Interviewer: The target is a DUF1579 domain-containing protein from Kordiimonadaceae.

Target sequence: MKQSIKLIWASLFFTMTLPATANDSPYGAPNQSYERFADYAFFRGEWEASITIIRPDGARQDIDAKSRITAFYHGDGQTLQTCFRAPGFFSTSLRAYDSTADLWRAHFLNAQLQRWSGFTIRKVGDTMETLVPGGFSGTEAFDVKTIEQNITDTSFTSNVFRRAHGSDTWVQTYEMRYEKLPENPNGPQC

Starting minibinder: SPAEKLIDEFMDQAKIDAEKNDDNGVAYFIIIALLNKAKKKSEDEDEEDIKKELEDIRDIIRRLFS

Predicted structure:
């Protein structure tokens, strides 16, 4: 019988999607293979941060210094890097999603001290919660907890808390307020 | 000056405290920013006023690292 199947090849070929338009953002993008990789999409870009100390009596004291934060995804879309810059100060972190533990693991470099430290982060509702285990200082230890919240396209706050070892009471020590800056057209500059 | 020497000692102690504390370094930045401002003030202000400011900074350091 007749073999009039030639047209099937042509129509199948034309229904394939074109390659996605490359949006070659130098700040990267989260990998879409898992939803948690996008947990930090809000942070991607350039930021200015203002810092307020919260004293034990609740008094607020603004720090007369601004800092610049740059955040971007690496090529795997699963690793976010941050760079914190201020006059005479630089630090950086690498934050990678651990699918087995279902959390972000981070390592932080304080360049002034050449000190590495580690912490974990989880998305909790509409917030990101960081746990930074404290070091020991003589006869005591303490933990730090950070909550990024009130997240919009152009702003968020980072609220930082401490507790002494063995305590179940968190006390806020400072707040950072992030305001988005225009991205650098030449890419992230750390 | 005695105030500048005391500020420098606070900076050295802040570095030691930050090396013992496993945070992301922002506490260290806060303290250094406060101490640098105090150092600039010490060029023009009364030494007693600077010492009072350093006591306030000491309380902040204790809170951030304790």
């Amino acid at each position: 019988m007749k073999q009039s199947i030639k047209l099937i090849w042509a129509s199948l070929f034309f229904t394939m999607t074109l390659p996605a338009t490359a949006n070659d953002s130098p700040y990267g993008a989260p990998n879409q293979s898992y939803e948690r990789f996008a947990d930090y999409a809000f942070f991607r870009g350039e930021w200015e941060a203002s810092i307020t100390i919260i004293r034990p009596d609740g008094a607020r004291q603004d720090i007369d210094a601004k800092s610049r934060i740059t955040a971007f995804y690496h090529g795997d879309g699963q690793t976010l890097q941050t760079c914190f810059r201020a006059p005479g100060f630089f630090s950086t972190s690498l934050r990678a999603y651990d699918s087995t533990a279902d959390l972000w693991r981070a390592h932080f470099l304080n360049a002034q001290l050449q000190r590495w430290s580690g912490f974990t982060i989880r998305k909790v509702g509409d917030t990101m919660e960081t746990l930074v285990p404290g070091g020991f200082s003589g006869t005591e230890a303490f933990d730090v907890k950070t909550i990024e919240q009130n997240i919009t396209d152009t702003s968020f706050t980072s609220n930082v808390f401490r507790r002494a070892h063995g305590s179940d009471t968190w006390v806020q020590t400072y707040e950072m307020r992030y305001e988005k800056l225009p991205e650098n057209p030449n890419g992230p500059q750390c | 000056s005695p105030a500048e020497k005391l500020i420098d000692e606070f900076m050295d102690q802040a570095k030691i405290d930050a090396e013992k504390n496993d945070d992301n370094g922002v506490a260290y930045f806060i303290i250094i920013a406060l101490l640098n401002k105090a150092k600039k003030k010490s060029e023009d202000e009364d030494e007693e006023d600077i010492k009072k400011e350093l006591e306030d900074i000491r309380d902040i350091i204790r809170r951030l690292f304790s």

Designer: Every structure and effect here is predicted; none comes from measurement.

Interviewer: The first variant changes the binder's R to Y at position 63 and F to L at 65, in helix 3. R63 hydrogen-bonds to the target's backbone at I54 and Q172 and lies against R55 and P56; F65 grazes target F142 and R162. How does affinity change?

Designer: It is predicted to rise greatly, and this becomes the parent for further changes. Y63 keeps both bonds, adds packing on target I54 and T173, and bonds to R162 through its backbone. L65 only brushes R162. The ring plausibly fills this site better, though neither change is tested alone.

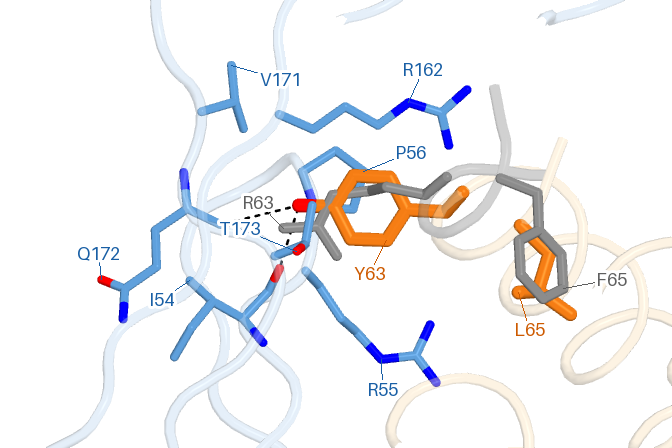
R to Y at 63 and F to L at 65 beside target I54, R55, P56 and T173, with old side chains gray, new ones orange and target residues blue. Throughout, dashed lines are the polar contacts of just the one model drawn; the text goes by what most predictions agree on, which may be fewer bonds.

Interviewer: Characterise K to Y at position 20, in helix 1, with L to Q at 65. The old residues just reach target R115 and R162, respectively.

Designer: Very unfavourable for predicted binding. Y20 finds no lasting partner, and Q65's backbone bonds to target S137. Binder N21 loses its contacts with target F136 and F142, which may contribute.

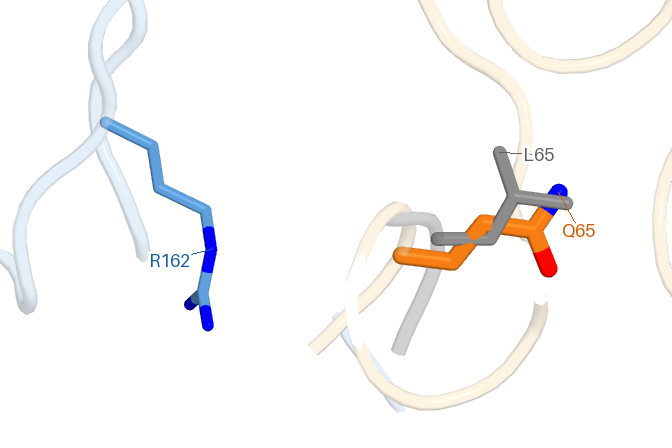
L to Q at 65, near target R162.

Interviewer: Is N to Y at position 21 with L to T at 64 worth it? N21 bonds to the target's F136 backbone and rests on F142; L64 rests on target T173.

Designer: Probably not; predicted binding falls steeply. T64 still meets T173, but Y21 hardly reaches F142, the binder shifts, and its Y63 loses the bond to target I54. The bulky ring may not fit at 21.

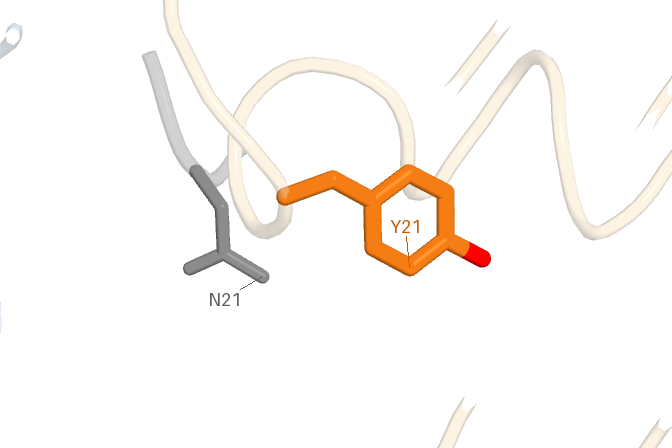
N to Y at 21, with the old binder laid onto the new pose and no target residue close enough to draw.

Interviewer: Take K to D at position 15 and A to P at 27. K15 skims target Q112 and L113, and A27 skims Y174. Does this retain, exceed or fall short of the parent's binding?

Designer: It is predicted to fall far short. D15 has no steady contact. P27 packs on Y174, but proline lacks a backbone NH and may strain helix 2.

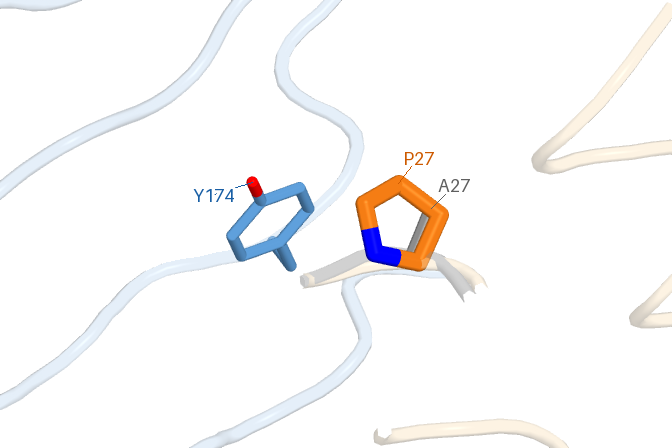
A to P at 27, beside target Y174.

Interviewer: Does G to R at position 25 with I to V at 30 improve binding? G25, in a loop, grazes target N110; I30 sits against target I51, I53, I63 and Y174.

Designer: No, predicted binding is much worse. R25 reaches target F108, but V30 loses I53 and Y174. Valine may underfill this hydrophobic patch, and the loop may need glycine's flexibility.

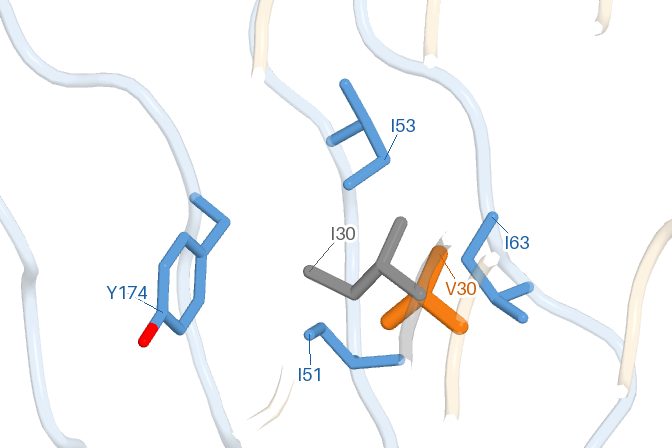
I to V at 30, among target I51, I53, I63 and Y174.

Interviewer: How does N to D at position 24 with Y to H at 63 affect affinity? N24 rests on target F108, while Y63 spans I54 to P56, R162, Q172 and T173.

Designer: It probably stays about level, and the parent stands. D24 adds target F136 and a hydrogen bond to Y174. H63 keeps the I54 bond and most packing but drops the Q172 and R162 bonds. Gains and losses may cancel.

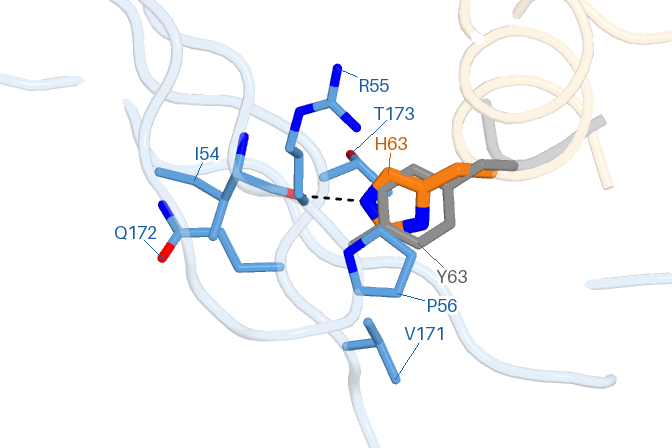
Y to H at 63, beside target I54, P56, Q172 and T173.

Interviewer: Characterise E to D at position 19 with N to S at 21. E19 leans on target L113 and bonds to R115 through its backbone; N21 holds F136 and F142.

Designer: Predicted binding suffers badly. Both new residues make backbone bonds to R115, but their contacts with L113, F136 and F142 are gone. The shorter side chains probably lack the reach.

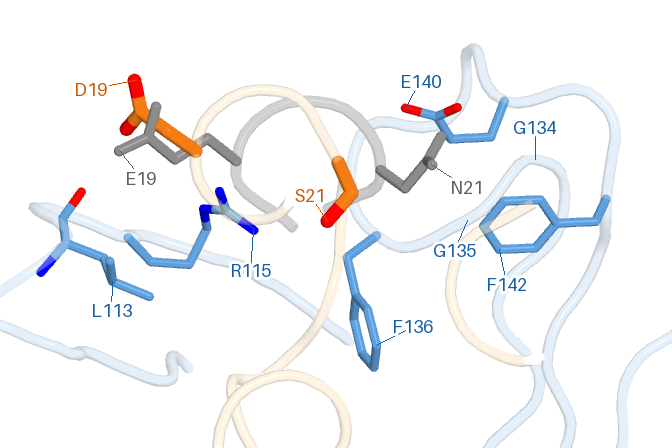
E to D at 19 and N to S at 21, near target L113, R115, F136 and F142.

Interviewer: What about E to Y at position 19 and N to Q at 24, which touch target L113 and R115, and F108, respectively? Worth it?

Designer: Probably not; binding is expected to fall. Y19 keeps the R115 bond but trades L113 for target Q114, and Q24 merely brushes F108. Position 24 may prefer a short side chain.

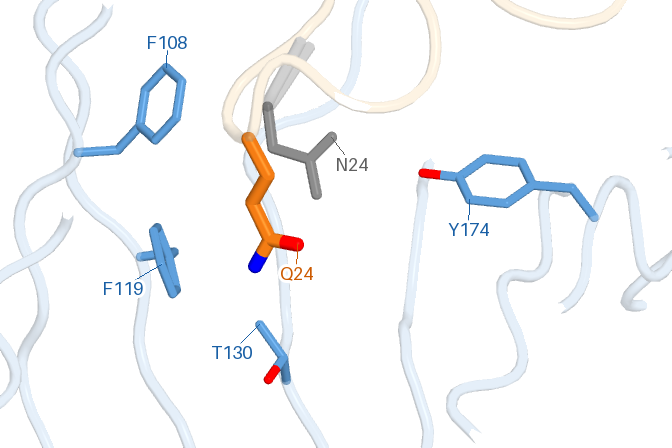
N to Q at 24, near target F108, F119 and T130.

Interviewer: In helix 2, take F to M at position 29 and I to F at 30. F29 covers target I51, A65, F84, A86 and F89, next to I30's hydrophobic patch. How does it compare with the parent?

Designer: Predicted binding falls short. M29 loses I51 and A65, while F30 leaves target I53, I63 and Y174 for residues including S67 and M176. The binder shifts, suggesting that shape matters here as well as hydrophobicity.

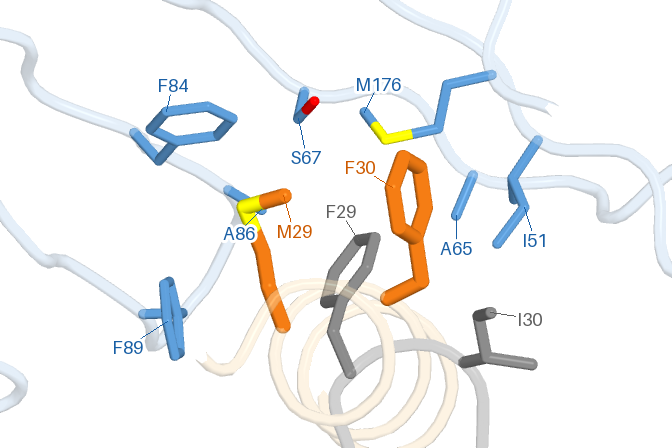
F to M at 29 and I to F at 30, among target I51, S67, F84 and F89.

Interviewer: Does N to M at position 24 with Y to D at 63 improve binding? N24 meets target F108, and Y63 bonds to I54 and Q172 while packing around them.

Designer: No, it is predicted to be far weaker. M24 scarcely touches F108, and D63 retains only target P56 and the backbone bond to R162. Aspartate probably covers too little surface, despite the arginines nearby.

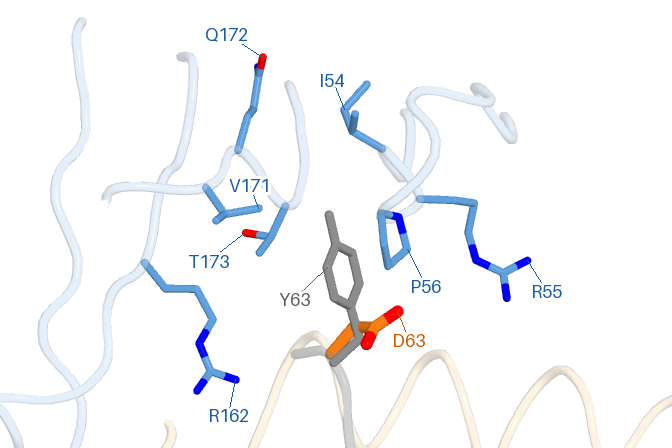
Y to D at 63, near target R55, P56 and R162.

Interviewer: How does N to S at position 21 with Y to L at 28 change affinity? N21 contacts target F136 and F142; Y28 contacts F89 and L113.

Designer: It probably lowers it sharply. S21 barely reaches F142, and L28 keeps only L113. Leucine may be too short to bridge both hydrophobic partners.

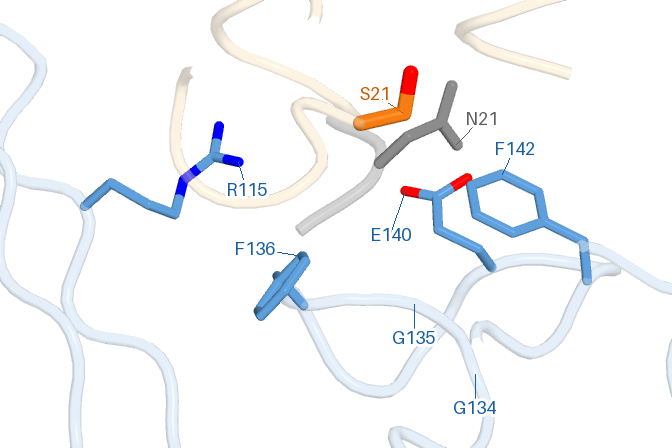
N to S at 21, near target R115, F136 and F142.

Interviewer: Characterise N to V at position 36 with S to N at 66. N36, in helix 2, has no steady target contact; terminal S66 bonds through its backbone to target R162.

Designer: Favourable: predicted binding improves, and this is the new parent. V36 still has no partner and N66 keeps the same bond, so their own contacts don't explain it. Elsewhere, binder D23 gains target F108 and S117, and N24's backbone bonds to S91, while N21 lets go of F136.

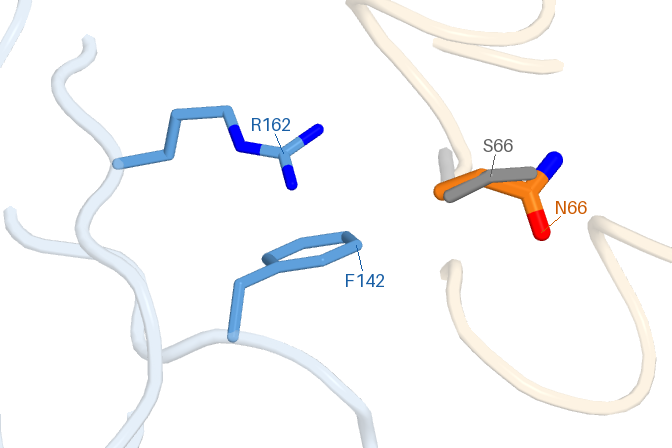
S to N at 66, near target F142 and R162.

Interviewer: Is F to M at position 29 with I to V at 32 worth it? F29 fills the patch around target I51, F84 and F89, and I32 also touches F89.

Designer: Probably not; a large drop is predicted. M29 loses target I51, A65, K66 and F84, and V32 trades F89 for G88. As before, methionine seems a poor substitute for the flat ring.

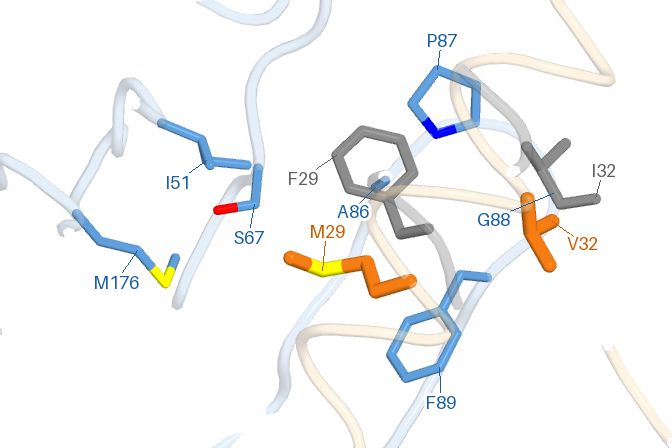
F to M at 29 and I to V at 32, near target I51, A86, G88 and F89.

Interviewer: Take N to H at position 21 and L back to F at 65. N21 rests on target F142; L65 grazes F142 and R162. Where does binding stand against the parent?

Designer: Far below it, by prediction. H21 swaps F142 for a backbone bond to target R115, and F65 only skims R162. Binder D23 loses its R115 salt bridge and F108 contact, so a rearranged loop may be responsible.

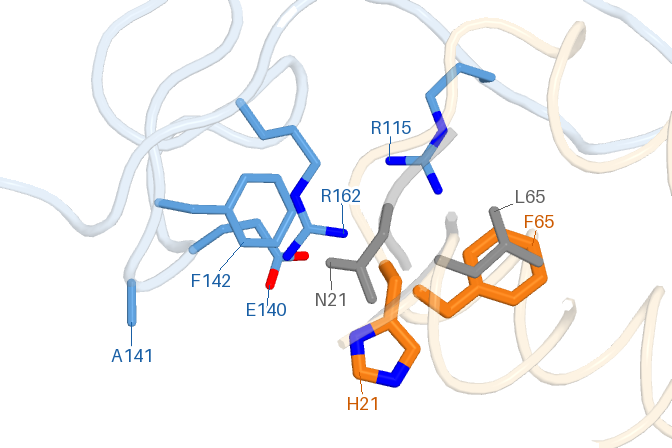
N to H at 21 and L to F at 65, near target R115, F142 and R162.

Interviewer: Does I to T at position 60 with L to Q at 65 help? I60 packs against target I53 and R55, while L65 lightly touches F142 and R162.

Designer: No, predicted binding is much worse. T60 hydrogen-bonds to R55 but leaves I53, and Q65 barely meets R162. A polar bond may not repay the lost hydrophobic packing.

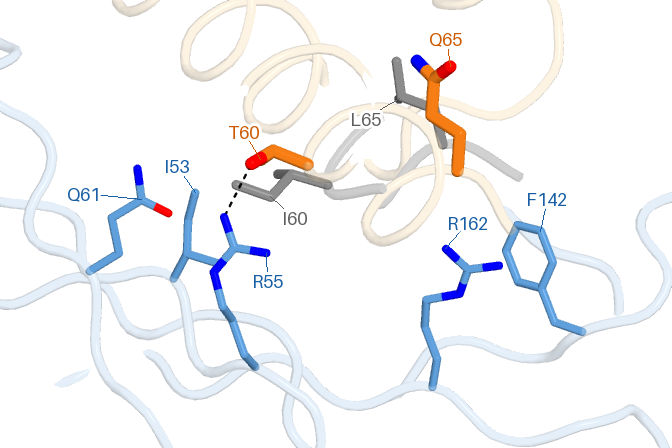
I to T at 60 and L to Q at 65, near target I53, R55 and R162.

Interviewer: How does N to H at position 21 with D to P at 22 change affinity? N21 lies on target F142; D22, in the loop, brushes N110, L113 and R115.

Designer: It probably lowers it. H21 keeps F142, P22 packs on target V132, G135 and E140, and both make backbone bonds to R115. Yet binder D23 again loses R115 and F108, which may outweigh these additions.

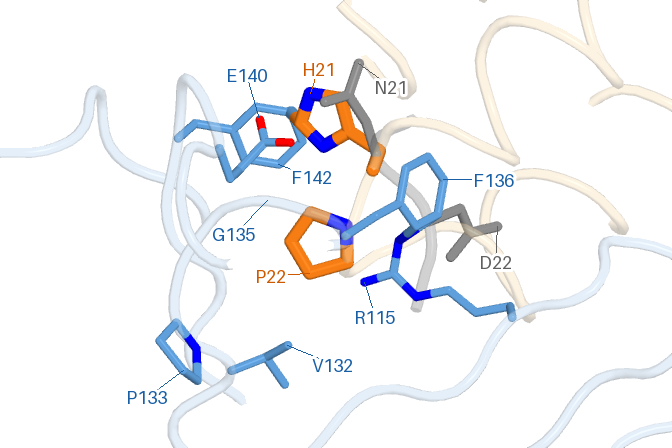
N to H at 21 and D to P at 22 near target R115, V132 and F142, with the old binder laid onto the new pose.

Interviewer: Which design is best overall?

Designer: The one carrying V36, Y63, L65 and N66, predicted to bind far better than the start: SPAEKLIDEFMDQAKIDAEKNDDNGVAYFIIIALLVKAKKKSEDEDEEDIKKELEDIRDIIRYLLN

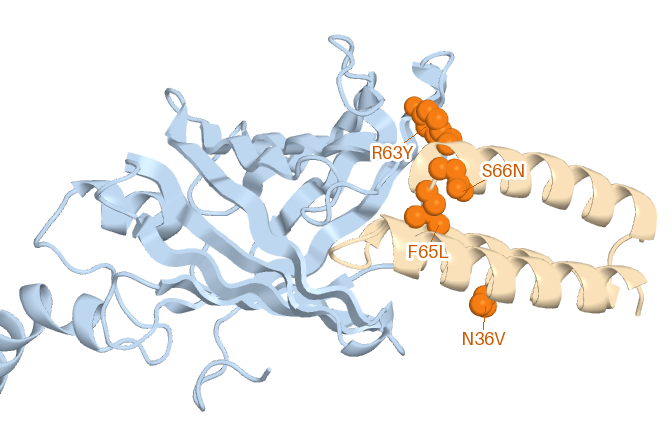
The final complex, with the target pale blue, the binder pale orange and changed side chains as orange spheres.

Interviewer: What does this target want from a binder?

Designer: Changes came in pairs, so single preferences are inferences. The predictions favor a closely fitted hydrophobic helix 2: an aromatic F29 against target I51, F84 and F89, a branched I30 against I51, I53, I63 and Y174, and Y28 and I32 on F89.

In helix 3, they favor hydrophobic I60 on target I53 and a hydrogen-bonding ring at 63, with histidine a possible alternative to tyrosine. Around the loop, they favor E19 reaching target L113, asparagine at 21 on F142, acidic D23 pairing with R115, and a short N or D at 24 on F108.

They disfavor shrinking the hydrophobic anchors, methionine at 29, a bulky ring at 30, proline within helix 2, and changes that pull D23 off the target.